Side-chain swaps in a minibinder against a TfoX N-terminal domain

A phenylalanine on a loop between strands is the landmark of this site on the target, a TfoX N-terminal domain-containing protein from the Parcubacteria group. The binder is a helical protein of 94 residues. All structures and changes in binding described here come from computation, not experiment.

Target sequence: MSTSAEYTDYVLDQLSSLGVIHTSKMFGGVLLIIYGTQLGVIIEDILYFKVTAPELQTKLQTQGSQQFTYTRKDKEEPVVIKNWWSVPEEILEDRDKVVDLANITLGREDL

Starting binder sequence: GSAIEELIDLLLKLVGELFEVAKEESPENERVFISMVQVYLEFVEDIKENSKDKESKALLKDVEKYLKKLLSHPDKAEEIIAELKRELIEAESN

The predicted pose of the binder on its target:
């Protein structure tokens, strides 16, 4: 379970217009923080944003987003971490789209 | 290797990561620290809600209490983290 420096650098570049993004190690991945607020996590080279609005969750799901899951060794079902949704590659690769999504999740813009 | 032992190992990593940020006192590190605690609290709550065994739920309830205490008393972060670490080590030894 790890995240490459190359992927992390790519994500930071795509999000650079948001401002100064701080990173911290978290469960072998990277926590992204902006203005004292959690922006996202990168785990196993997948970027997740914190998405709490059900309408946005549904929209992202139709675009291929999935909730982050954690599988325990002796358990049959993964534990869903309900508010952390993967950013679809189509959105991530388009700087305008991923920044717009980030601003919505940060509460700076409406859905 | 059991589910509780795996969970304790994960929580000990959480403690180590929080401690490293808490050691550096600056306004920027405090904001990073609060953000980390908030994310970890969210993960712990979801894992607790979906755990079936009483031992894991009880451990996660205790960890949740410490994480909430960190949000309320960031000025005592190192002390609170040390207490949580001691509880996890004790739980691992049993």
């Amino acid at each position: 379970m790890s995240t490459s420096a190359e992927y992390t650098d790519y994500v930071l570049d795509q999000l650079s217009s948001l401002g100064v993004i701080h990173t911290s190690k978290m469960f072998g991945g990277v926590l992204l923080i902006i203005y004292g607020t959690q922006l996202g996590v990168i785990i196993e080279d997948i970027l997740y944003f914190k998405v709490t609005a059900p309408e946005l969750q549904t929209k992202l799901q139709t675009q291929g987003s999935q909730q982050f899951t954690y599988t325990r060794k002796d358990k049959e079902e993964p534990v869903v971490i309900k508010n952390w949704w993967s950013v679809p590659e189509e959105i991530l690769e388009d700087r305008d789209k991923v920044v717009d999504l980030a601003n919505i999740t940060l509460g700076r813009e409406d859905l | 290797g059991s589910a509780i032992e795996e969970l304790i190992d994960l929580l000990l990593k959480l403690v180590g990561e929080l401690f490293e940020v808490a050691k550096e006192e600056s306004p920027e590190n405090e904001r990073v620290f609060i953000s980390m605690v908030q994310v970890y609290l969210e993960f712990v709550e979801d894992i607790k809600e979906n755990s079936k065994d009483k031992e894991s739920k009880a451990l996660l309830k205790d960890v949740e209490k410490y994480l909430k205490k960190l949000l309320s008393h960031p000025d005592k972060a190192e002390e609170i983290i040390a207490e949580l670490k001691r509880e996890l080590i004790e739980a691992e030894s049993n």

At the outset, the binder's first two helices surround that residue, the target's Phe27. The second helix also crosses a strand surface bearing Leu31, Ile33 and Trp84, then meets a long, charged target loop running from Phe68 to Asn83. Each mutant carries one or two swaps in the binder and is compared with the reference, the best design up to that point.

Combining E17W and F43V gives a predicted loss. The binder's Glu17 hydrogen-bonds to the backbone of the target's Phe27, whereas tryptophan only packs against this loop. At position 43, phenylalanine reaches the target's Met26, Phe27, Phe68, Ile81 and Trp84, but valine retains just Phe27 and Trp84. Either the missing bond or the underfilled hydrophobic patch could be responsible.

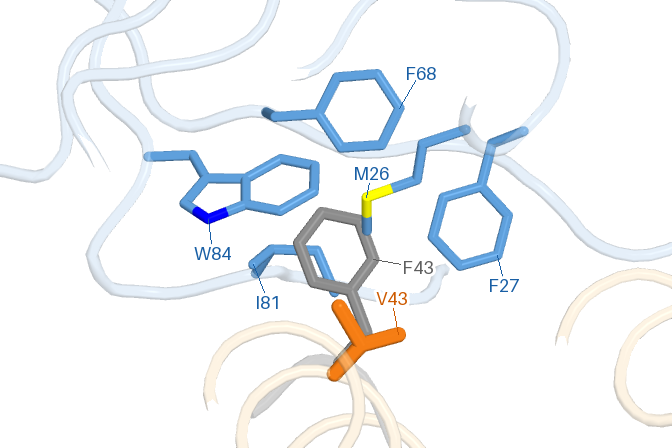
F43V among the target's Met26, Phe27, Phe68, Ile81 and Trp84, with the old side chain gray, the new one orange and target residues blue. In every panel, a dashed line is a polar contact in that particular model; the text counts only contacts that most of the models share.

E42L on its own brings a large predicted loss. The binder's Glu42 forms a salt bridge with the target's Lys50 and hydrogen-bonds to Asn83 and Trp84. With leucine, no reliable bound arrangement emerges. These polar partners probably need an acceptor that a hydrocarbon side chain cannot supply.

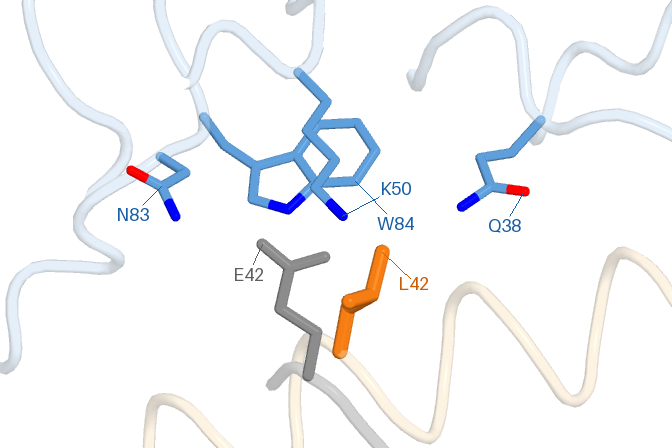
E42L beside the target's Gln38, Lys50, Asn83 and Trp84.

The N50Q mutant shows a predicted gain. Both amides rest on the target's Val79, but glutamine, longer by a methylene group, also hydrogen-bonds to the backbone of Val80. That extra reach is the likely cause, and the mutant becomes the reference.

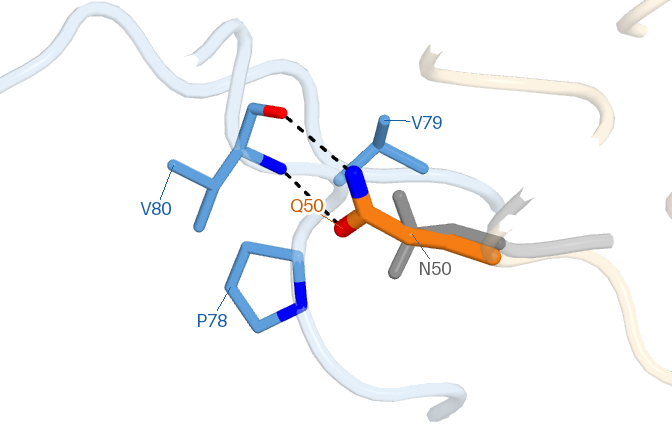
N50Q alongside the target's Pro78, Val79 and Val80.

G1D with E28G leaves predicted binding essentially unchanged. The binder's first residue only grazes the target's Asp74 before and after, and glycine at 28 gives up a faint contact with His22. Both positions appear peripheral in this reference, and neither swap is kept.

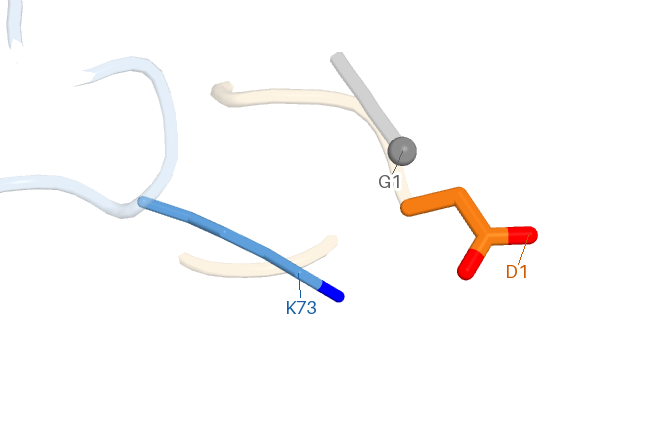
G1D near the target's Lys73.

For Q50L together with D53R, the result is a large predicted loss. The mutant has no dependable pose from which to read contacts. Leucine cannot make the glutamine's bond to the target's Val80, and arginine reverses a charge beside a loop that is mostly basic, although the original aspartate lies near the target's Glu76. Either swap could account for the outcome.

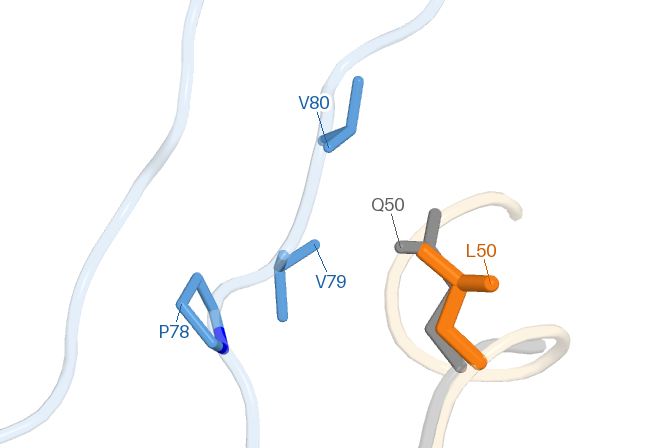
Q50L by the target's Pro78, Val79 and Val80.

Introducing E42K and I47K also produces a large predicted loss. Again the binder cannot be placed with confidence. Lysine at 42 would put a positive charge where glutamate pairs with the target's Lys50, and lysine at 47 would replace hydrophobic packing on Val79. The result agrees with E42L in suggesting a need for the acid, though the swap at 47 may contribute.

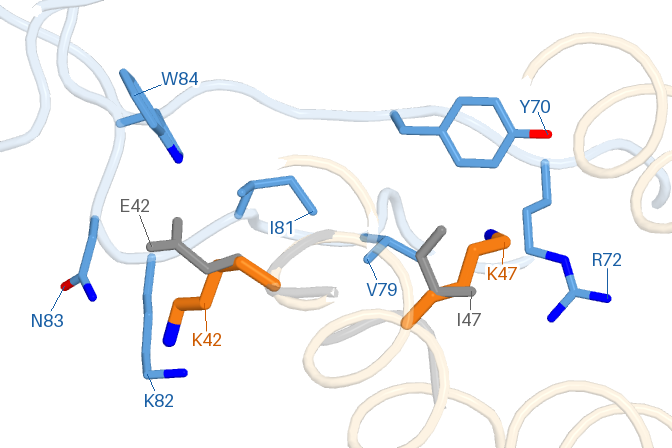
E42K and I47K, laid onto the earlier design's pose, with the target's Tyr70, Arg72, Val79, Ile81, Lys82, Asn83 and Trp84.

The pair E6I and M36W registers a predicted loss. Isoleucine touches the target's Asp74 but forfeits the glutamate's hydrogen bond to the Lys73 backbone. Tryptophan keeps the methionine's packing on the target's Ser24 and Leu31, adds Met26 and bonds to Ser24, yet the binder's Val39 loses touch with Met26 and Leu31. The bulky ring may gain its contacts at a neighbor's expense.

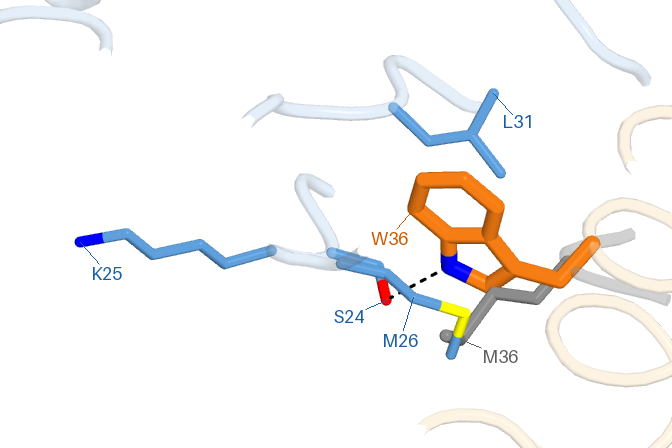
M36W against the target's Ser24, Lys25, Met26 and Leu31.

S35T and L70V make no appreciable difference to predicted binding. Threonine keeps the serine's contact with the target's Ile33, adds Gln38 and bonds to the Gly36 backbone, while position 70 on the third helix stays clear of the target. The binder's Phe43 meanwhile loses the target's Phe68. Either small hydroxyl side chain seems acceptable at 35, and the reference stands.

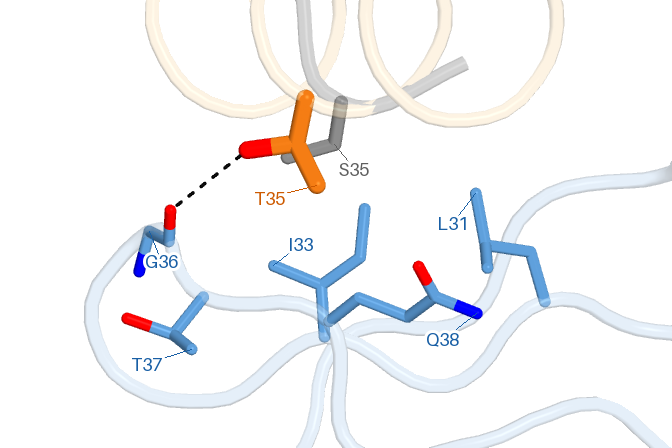
S35T near the target's Leu31, Ile33, Gly36, Thr37 and Gln38.

A predicted loss follows from I4D with Q50M. Aspartate turns a marginal contact with the target's Arg72 into a salt bridge, while methionine packs on Val79 without the bond to Val80. Both nonpolar replacements for the binder's Gln50 thus accompany losses, which suggests that its amide matters, although neither is tested alone.

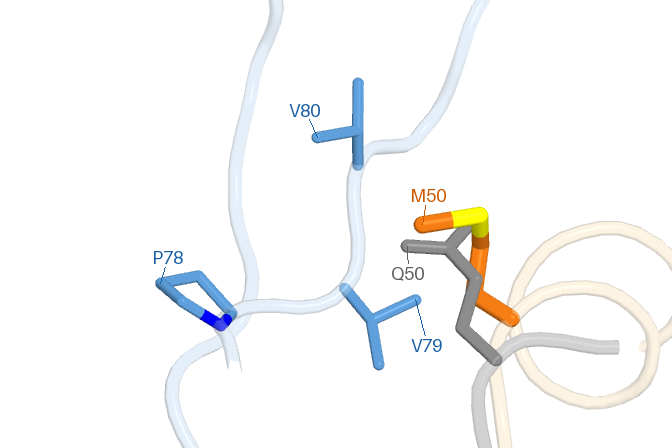
Q50M next to the target's Pro78, Val79 and Val80.

S2H paired with S51R yields a predicted loss. Histidine drops the serine's slight contact with the target's Asp74. At 51, a hydrogen bond to the target's Arg72 gives way to a close approach between positive charges, and this repulsion is the more plausible cause.

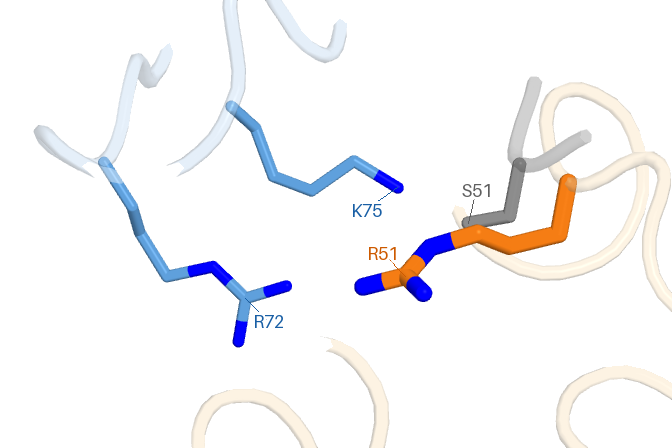
S51R facing the target's Arg72 and Lys75.

With K13M and V39T, there is a predicted gain. The binder's Lys13 has no lasting contact, but methionine packs against the target's Phe27. Threonine, nearly the same shape as valine, preserves packing on the target's Met26, Leu31, Gln38 and Trp84 and hydrogen-bonds to Gln38, which loses its bond to the binder's own Gln38. Either swap may help, and both enter the reference.

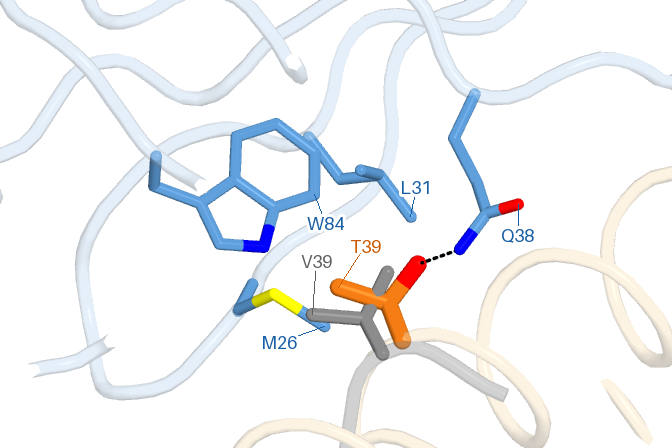
V39T amid the target's Met26, Leu31, Gln38 and Trp84.

D46N is neutral for predicted binding. Asparagine gives up the salt bridge and packing with the target's Lys82, but still bonds to that residue's backbone and rests on Ile81. The charge therefore seems dispensable when the backbone bond survives. The reference retains aspartate.

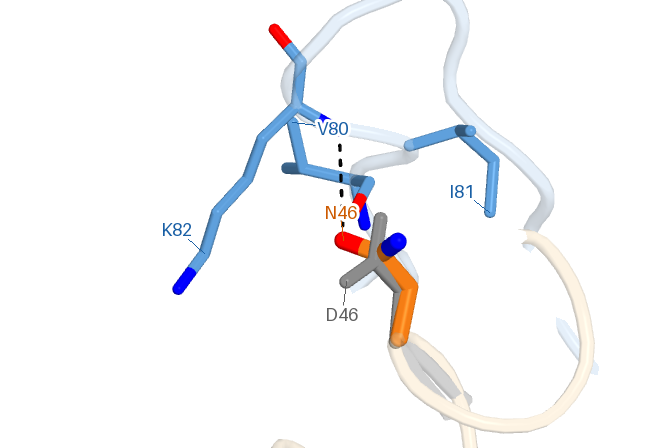
D46N beside the target's Val80, Ile81 and Lys82.

Swapping in E49L and S51D leaves the prediction about level. Leucine abandons a salt bridge with the target's Lys82, while aspartate replaces the serine's hydrogen bond with salt bridges to the target's Arg72 and Lys75. The effects may cancel, or these exposed ion pairs may each be worth little. Neither swap is adopted.

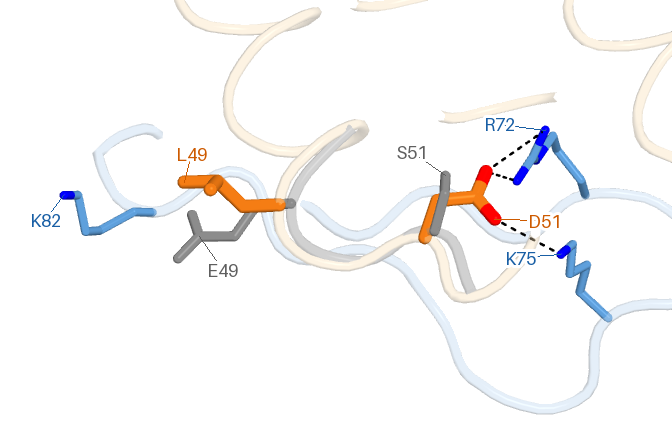
S51D and E49L with the target's Arg72, Lys75 and Lys82.

V32L plus S51N results in a predicted loss. Valine touches the target's His22 and Ile33, but leucine touches only Ile33. Asparagine maintains the bond from position 51 to the target's Arg72, though the binder's Ser56 loses its own bond to that arginine. A poorer fit at either end of the second helix could explain the outcome.

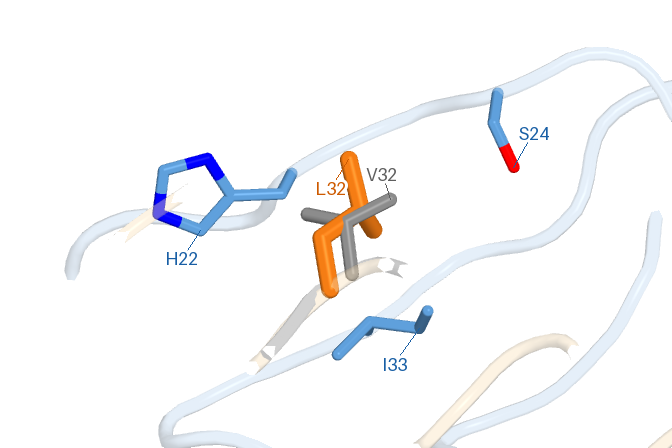
V32L near the target's His22, Ser24 and Ile33.

E17D and F43L together have little predicted effect. Aspartate still bonds to the backbone of the target's Phe27, while losing the bond to Gly28 and the packing on Lys25 and Met26. Leucine holds the target's Phe27 and Ile81 but not Trp84. Unlike the E17W and F43V mutant, this one preserves the Phe27 bond and the Ile81 contact, which may explain the tolerance. The reference is unchanged.

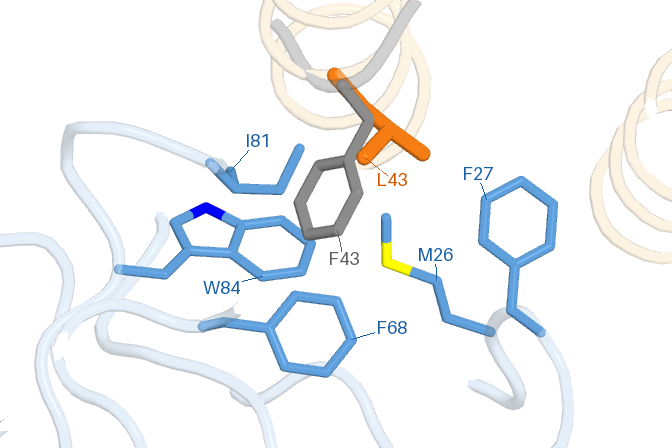
F43L among the target's Met26, Phe27, Phe68, Ile81 and Trp84.

R31M and V32I deliver a predicted gain. Arginine only brushes the target's Gly36, whereas methionine packs against both Gly36 and His22. Isoleucine keeps the valine's contacts with the target's His22 and Ile33, as leucine did not, perhaps because it shares valine's branching next to the backbone. Fuller nonpolar cover of this edge is a reasonable explanation, and the pair is carried forward.

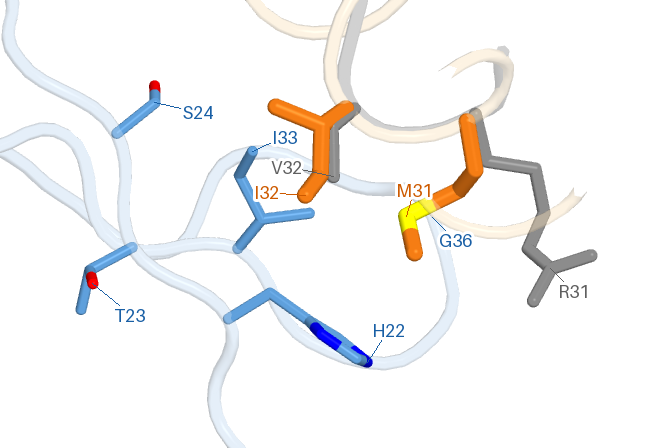
V32I and R31M by the target's His22, Thr23, Ser24, Ile33 and Gly36.

The mutant carrying V21I and I47F shows a predicted gain. Position 21 makes no steady target contact with either side chain. Phenylalanine at 47 keeps the target's Tyr70 and Val79 and extends to Arg72, whose long, flat-ended side chain suits an aromatic neighbor. The ring is the likelier source of the gain, though an indirect effect of Ile21 remains possible. Both swaps join the reference.

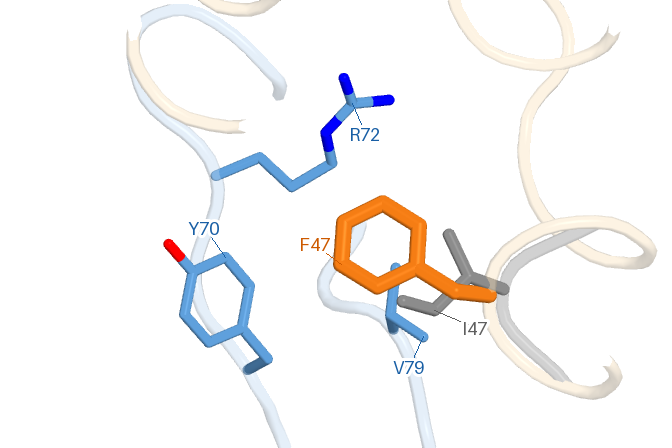
I47F against the target's Tyr70, Arg72 and Val79.

L10I with Y40V leads to a predicted loss. Isoleucine keeps the target's Tyr70 and picks up Met1 but leaves Phe27. Valine keeps the target's Met26 and likewise leaves Phe27, and the binder's Glu17 stops packing there too. Uncovering this ring probably accounts for the loss, though the swaps cannot be separated.

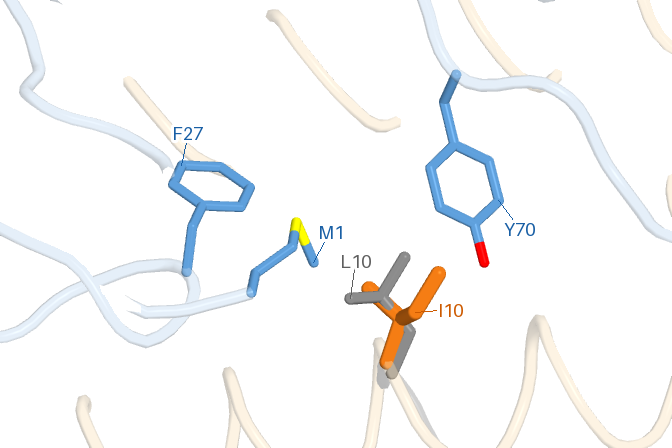
L10I near the target's Met1, Phe27 and Tyr70.

The best design overall therefore carries K13M, V21I, R31M, V32I, V39T, I47F and N50Q. It shows a large predicted gain over the start, and its interface is modelled with confidence.

Final binder sequence: GSAIEELIDLLLMLVGELFEIAKEESPENEMIFISMVQTYLEFVEDFKEQSKDKESKALLKDVEKYLKKLLSHPDKAEEIIAELKRELIEAESN

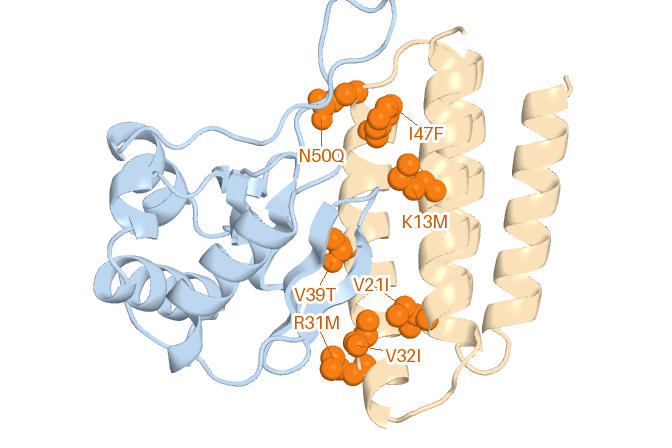
The whole final complex, with the target pale blue, the binder pale orange and side chains that differ from the start as orange spheres.

The predictions favor a binder that encloses the target's Phe27 with sizeable nonpolar or aromatic side chains at positions 10, 13, 14, 40 and 43, while an acid at 17 bonds to the backbone of that loop. Along the second helix, they favor methionine at 31 and isoleucine at 32 against the target's His22, threonine at 39 against Gln38, and phenylalanine at 47 against Tyr70, Arg72 and Val79. Most of these preferences rest on paired swaps.

The clearest evidence concerns polar side chains in the binder: glutamate at 42 beside the target's Trp84, and glutamine at 50 reaching the Val80 backbone. Position 46 accepts either an acid or an amide. The predictions argue against nonpolar replacements at 42 and 50, added positive charge at 42, 47, 51 or 53, a bulky ring at 36, and swaps that leave the target's Phe27 exposed.